# Binder substitutions against a WYL domain-containing protein

The binder covers a mostly helical surface of a WYL domain-containing protein from Pseudomonadota, a patch rich in aromatic side chains and edged with polar ones. The 90-residue minibinder meets it with three β-strands.

Target: MNYAQEQRLRFIDCMLVYYGRIGRKEVCDFFAVSGPTATRDFRLYSEVAPDNLVMDRASKAWIKSARFKRVYQ

Starting binder: MLKPKEGPVEDPKELLEEVLAIIRENPNIIRIQIYPTKDGSAIIAFRDKNGNFYFIPRGISSLKKLKEEELQEKIREVAEEVIKELEKRQ

The two are predicted to dock like this:
């Protein structure tokens, strides 16, 4: 995992902690990356922390789960 | 160097003034986003041209001064002004 991707995963982790939700739009907008890039970031984050995310199908956003544990400090 | 404050701000205007000062003092910042939360806090995220990002959770003490809907609108207005300030660099 390169530095740029690590920063995007740290952002996902932070947004879940403090905001409680995050979608691909937030990653794309903040980092100026493509939709497919953000999709890979969420997939990798879910592989690292499979219990941290719950998909809200209505909003198509990821919600912080009740079992959430910080991946990055 | 970027030196964001921590802790609560009193109202959205104070948040705007702080963010604008950060932008003006730090020419390497290329992106700022402000995410309002339902509990009357705001999250300021900014990224510089070197690939670093900074994430500052700020409580906004004025929840009892503004209704939730008014607070959300004020934070959106802050975000719009911040974006305009950054666009001057482009």
């Amino acid at each position: 995992m390169n530095y740029a991707q690590e920063q995007r995963l740290r952002f996902i982790d932070c947004m879940l902690v403090y905001y409680g939700r995050i979608g691909r739009k937030e990653v794309c907008d903040f980092f100026a990356v493509s939709g497919p890039t953000a999709t890979r970031d969420f997939r990798l984050y879910s592989e690292v922390a499979p219990d941290n995310l719950v998909m809200d199908r209505a909003s198509k956003a990821w919600i912080k789960s009740a079992r959430f544990k910080r991946v990055y400090q | 160097m970027l030196k964001p404050k921590e802790g609560p701000v009193e109202d959205p205007k104070e948040l705007l003034e702080e963010v604008l000062a950060i932008i003006r003092e730090n020419p390497n910042i290329i992106r700022i986003q402000i995410y309002p939360t339902k509990d009357g806090s705001a999250i300021i995220a900014f990224r510089d041209k070197n690939g670093n990002f900074y994430f500052i959770p700020r409580g906004i003490s004025s929840l009892k001064k503004l209704k939730e809907e008014e607070l959300q609108e004020k934070i959106r207005e802050v975000a719009e002004e911040v974006i305009k300030e950054l666009e001057k660099r482009q």

All structures and binding outcomes here are computational estimates, and none has been measured. Substitutions always refer to the binder, and each design is compared with its parent, the best design up to that point.

## R31F+I43E+F53H

On the first strand, binder R31 touches target F30 and hydrogen-bonds to the D29 backbone. I43, on the second, meets target Y18 and Y19, while F53, on the third, lies against target Q7, R10, F11 and F30.

Predicted binding is weaker, with no reliable binding mode. Losing a hydrogen-bond donor or adding polarity against aromatic rings could each be responsible.

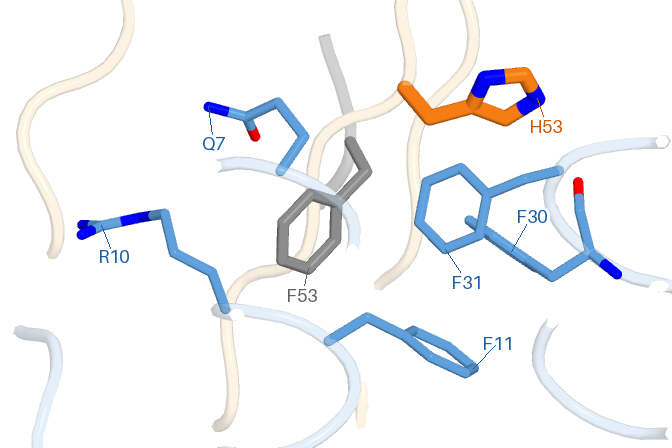
F53H beside target Q7, R10, F11, F30 and F31, with the old side chain gray, the new one orange and target residues blue. These views use one predicted model apiece and draw its polar contacts as dashes; some don't hold up in repeat predictions, and the text doesn't count them.

## R47K

Binder R47, on the second strand, rests on target F30 and F31 and hydrogen-bonds to the F30 backbone. The predicted effect of lysine is negative, and the binder's placement becomes uncertain. Lysine keeps the charge, so arginine's reach or flat guanidinium group probably matters.

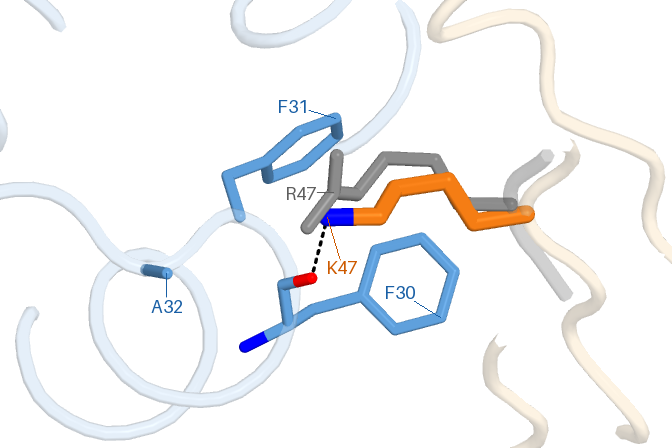
R47K near target F30, F31 and A32.

## P57G

Binder P57, on the third strand, touches target Y18. Glycine leaves predicted binding essentially unchanged, so the parent stays. Position 57 loses its contact and binder Y35 leaves target F11, but binder P4 reaches Y18, perhaps compensating.

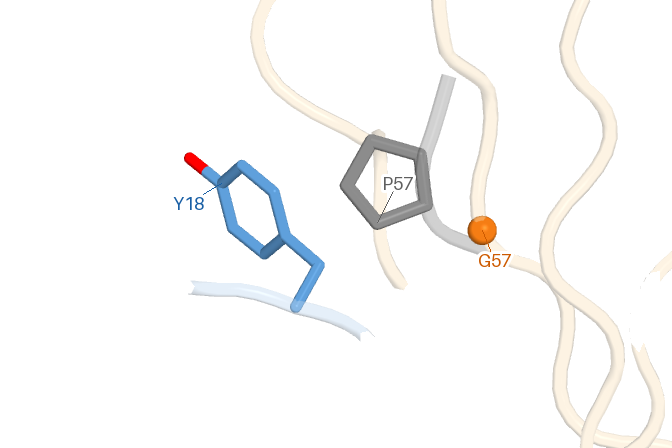
P57G next to target Y18.

## R31K

This substitution keeps the positive charge where binder R31 meets target F30 and the D29 backbone. Predicted binding is stronger, and the design becomes the parent. K31 still touches F30 but lacks the hydrogen bond, so the contacts do not explain the gain.

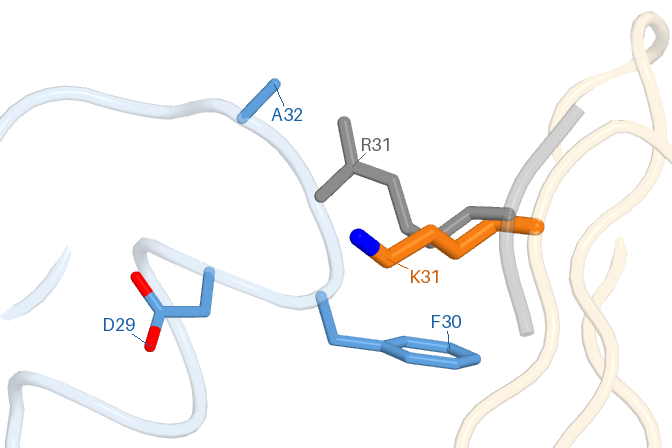
R31K with target D29, F30 and A32.

## Q33Y

Binder Q33, on the first strand, sits against target F30. With tyrosine, predicted binding is much weaker and no dependable complex emerges. A large, rigid ring may not fit where several binder side chains already surround F30.

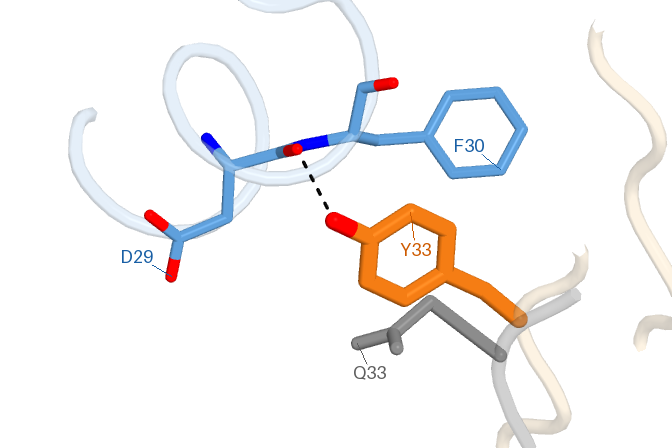
Q33Y beside target D29 and F30.

## Q33V+Y35F

Binder Q33 touches target F30, and its strand neighbor Y35 lies on target M15 and Y19. Making both less polar has a negative predicted effect, and the pair is dropped. The modelled arrangement is too uncertain to show why, or to implicate either substitution.

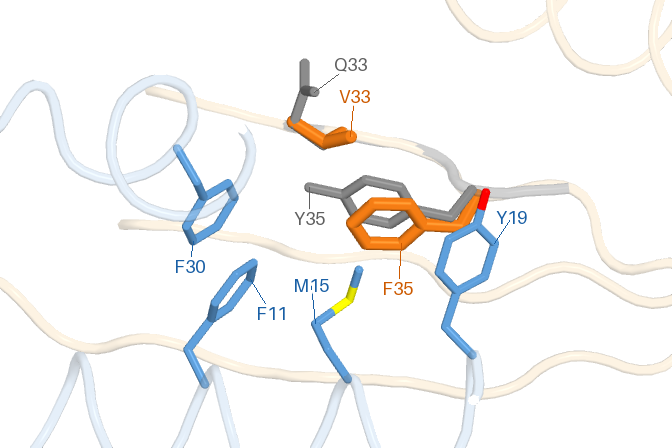
Q33V+Y35F laid onto the parent's pose, with target F11, M15, Y19 and F30.

## I43K

Binder I43 nestles against target Y18 and Y19. Lysine has a strongly negative predicted effect, leaving no well-defined interface. These rings likely need a nonpolar partner, which would also fit the earlier loss in the design containing I43E.

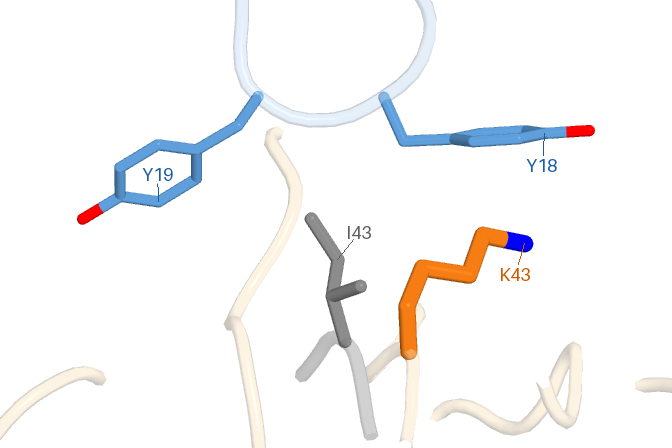
I43K near target Y18 and Y19.

## Y54W+F55I

On the third strand, binder Y54 has no consistent target contact, while F55 covers target C14, M15 and Y18. The predicted effect is positive, and both substitutions carry forward.

I55 keeps those partners and adds target F11, although binder I43 loses target Y19. W54 makes no lasting contact. Isoleucine may fit this hydrophobic surface better, or tryptophan may support the binder's fold, but their effects cannot be separated.

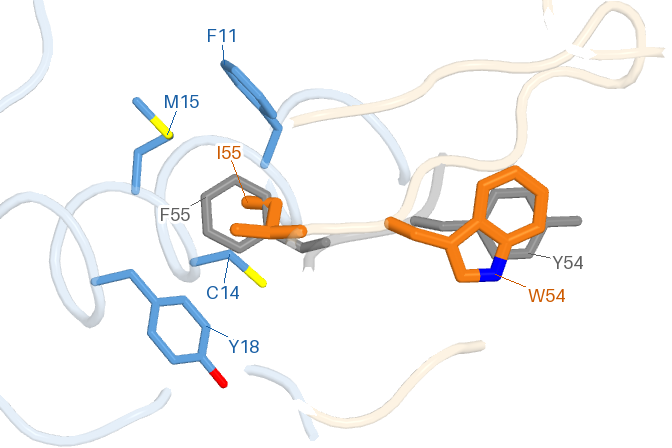
Y54W+F55I with target F11, C14, M15 and Y18.

## G51A

Binder G51, on the third strand, hydrogen-bonds through its backbone to target Q7. Alanine gives stronger predicted binding and joins the parent. The hydrogen bond disappears, but A51 now rests against target A4 and Q7, suggesting that the methyl group fills a small gap.

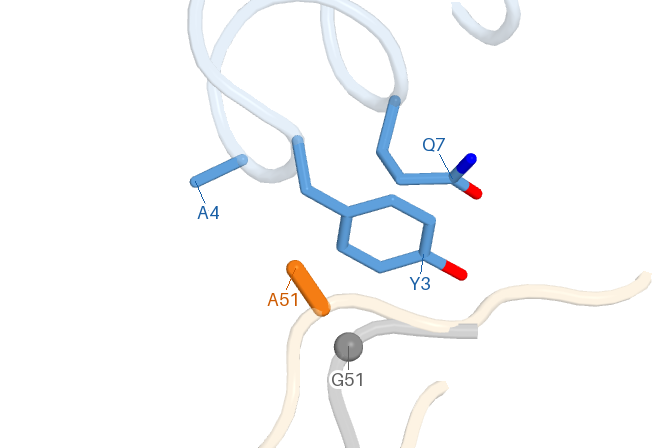
G51A beside target Y3, A4 and Q7.

## K5I

Binder K5 lies in a loop with no persistent target contact. Predicted binding is about the same with isoleucine, which is not kept. I5 also stays clear of the target, probably explaining the lack of effect.

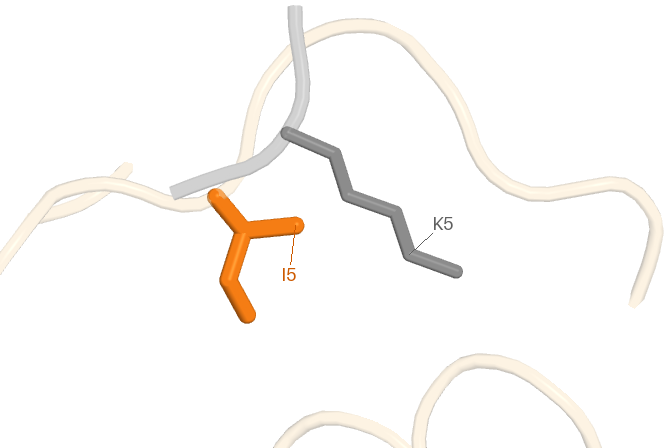
K5I, with no target residue close enough to be drawn.

## A51I

Isoleucine enlarges binder A51, which touches target A4 and Q7. Predicted binding is weaker. Yet I51 retains both partners, adds target F31 and restores the backbone hydrogen bond to Q7. The contacts do not account for the loss, though branching next to the backbone may be awkward here.

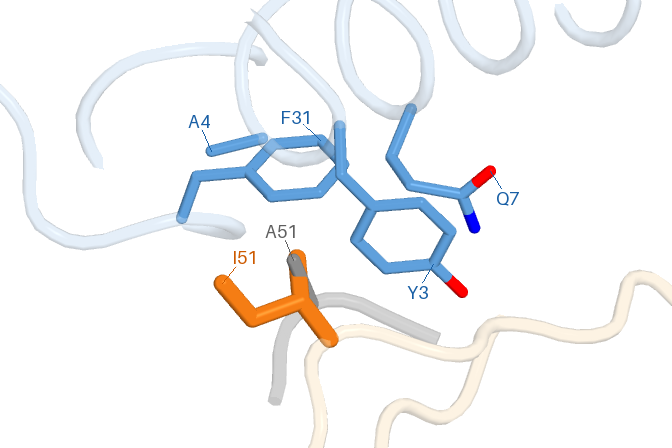
A51I among target Y3, A4, Q7 and F31.

## R47K on the updated parent

Binder R47 still lies against target F30 and F31, hydrogen-bonding to the F30 backbone. In this parent, lysine has a large negative predicted effect, and the binder has no trustworthy position. The repeated loss reinforces the inference that charge alone cannot replace arginine's shape and hydrogen bonding.

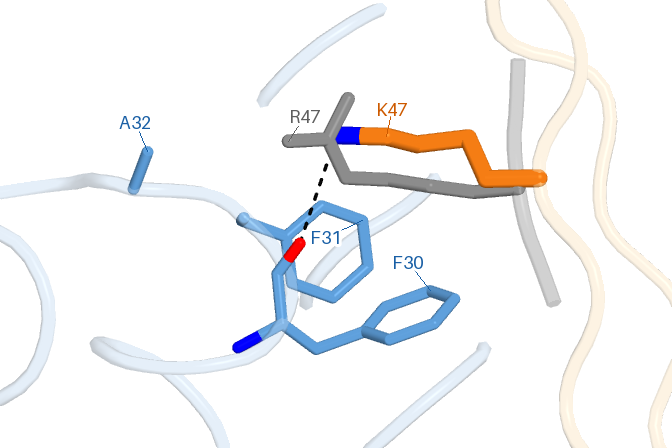
R47K in the updated parent, near target F30, F31 and A32.

## R47Y+F53I

Both original binder residues touch target F30. R47 also bonds to its backbone and meets target F31, while F53 reaches target R10, F11 and C14.

Predicted binding is far weaker, with no convincing docked structure. Tyrosine lacks the guanidinium group and isoleucine covers less surface than phenylalanine, so either could contribute.

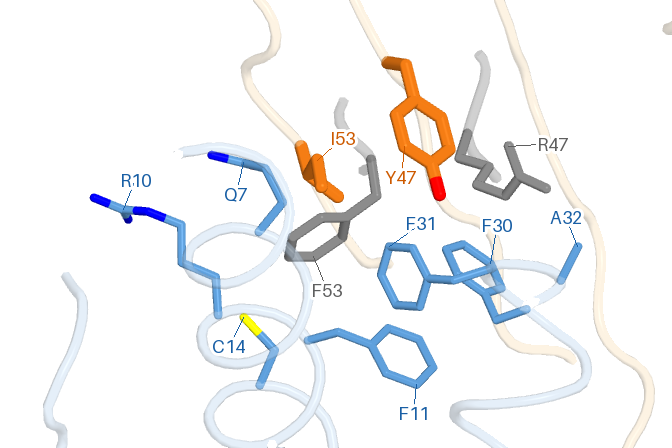
R47Y+F53I with target Q7, R10, F11, C14, F30, F31 and A32.

## F53Y+R76K

Binder F53 sits among target R10, F11, C14 and F30, whereas R76, on the second helix, has no regular target contact. The predicted effect is sharply negative, and the interface is no longer well defined. Burying tyrosine's hydroxyl in a largely nonpolar pocket is a plausible cause, but an indirect effect of R76K cannot be excluded.

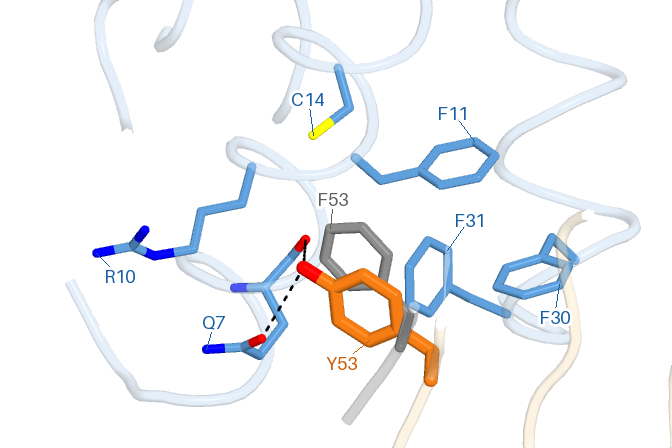
F53Y among target Q7, R10, F11, C14, F30 and F31.

## R47F+N50I

Binder R47 engages target F30 and F31 and the F30 backbone, while N50, in a loop, only grazes target Y3. Together the substitutions make predicted binding much weaker.

F47 still meets both rings but cannot supply the hydrogen bond. I50 remains marginal, and binder A51 loses target A4 and Q7. Hydrophobic contact alone seems insufficient at position 47, although N50I may share responsibility.

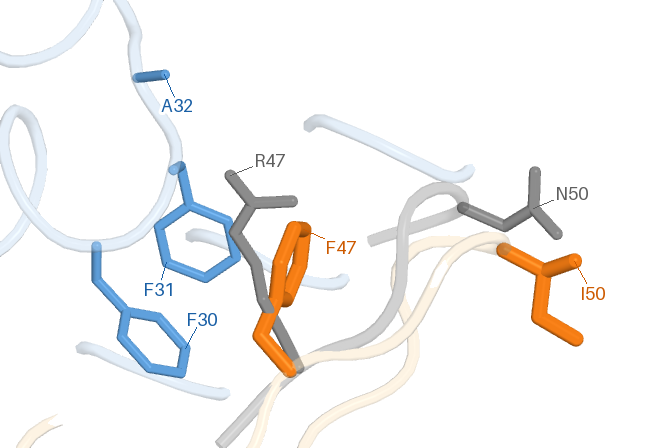
R47F+N50I near target F30, F31 and A32.

## Y35F+P57I

In this parent, binder Y35 touches target M15, Y19 and E26, and P57 touches target Y18. Predicted binding is stronger, so both substitutions are kept.

F35 retains its partners and adds target F11. I57 stays on Y18, joined by binder P4, while binder I55 loses target F11 and M15. Removing the hydroxyl may let the ring settle deeper, and isoleucine suits a strand better than proline. Neither is tested alone, and Y35F also appeared in a design with weaker predicted binding.

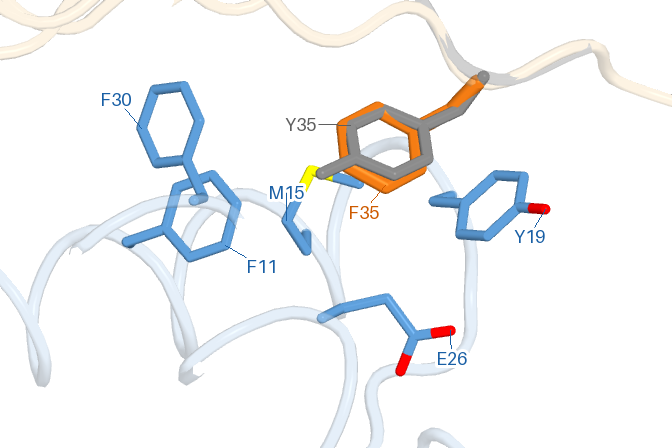
Y35F with target F11, M15, Y19, E26 and F30.

## A51L

Binder A51 lies against target A4 and Q7. With leucine the predicted effect is neutral, and alanine stays. L51 keeps A4 but leaves Q7, and binder N52 loses its contact with target Y3. Leucine is tolerated, so size alone is unlikely to explain the isoleucine result.

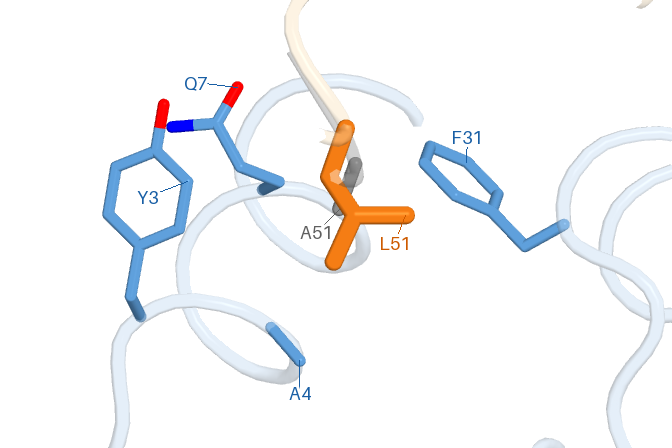
A51L beside target Y3, A4, Q7 and F31.

## P4E+Q33V+L63A

Binder P4, in a loop, touches target Y18, and Q33 touches target F30. L63, in another loop, has no sustained target contact. The predicted effect is positive, and all three substitutions are retained.

V33 stays on F30, and neither E4 nor A63 holds a target contact. Binder L2 now meets target Y18 as binder I55 leaves it, while binder K31 settles against target D29 and hydrogen-bonds to its backbone. Compact valine may give K31 room, but no substitution can be credited individually. Q33V and Y35F, unfavorable as a pair earlier, now coexist, so their effect appears to depend on context.

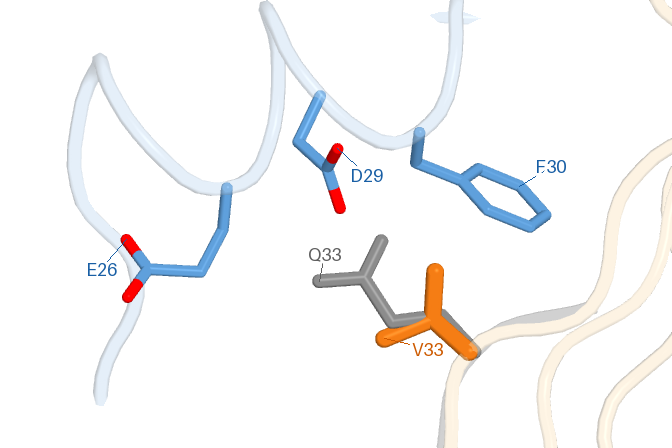
Q33V near target E26, D29 and F30.

## What the predictions favor

The best design carries P4E+R31K+Q33V+Y35F+G51A+Y54W+F55I+P57I+L63A. Its predicted binding is far stronger than the starting binder's, and its interface is modelled with confidence.

Final binder: MLKEKEGPVEDPKELLEEVLAIIRENPNIIKIVIFPTKDGSAIIAFRDKNANFWIIIRGISSAKKLKEEELQEKIREVAEEVIKELEKRQ

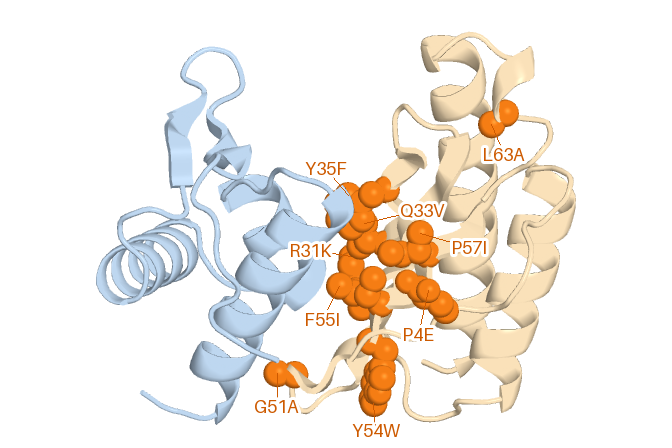
The final complex, with the target pale blue, the binder pale orange and side chains that differ from the start as orange spheres.

The predictions favor a hydrophobic sheet face with polar anchors at its edge. Binder R47 is the best-supported anchor, bonding to the target F30 backbone and lying against F30 and F31. Binder K31 forms a salt bridge with target D29, and binder N52 hydrogen-bonds to target Y3.

Between them, binder F53 covers target Q7, R10, F11, C14 and F30. Phenylalanine is the safest choice there, though its replacements all came with other substitutions. Binder I43 supplies a nonpolar partner for target Y18 and Y19, and alanine suffices at binder position 51, against target A4 and Q7. Binder V33, F35, I55 and I57 extend the hydrophobic face, but are supported only in combinations.

The predictions argue against replacing binder R47, even with lysine, and against charge at binder position 43, tyrosine at 33, isoleucine at 51 and, less certainly, polar rings at 53.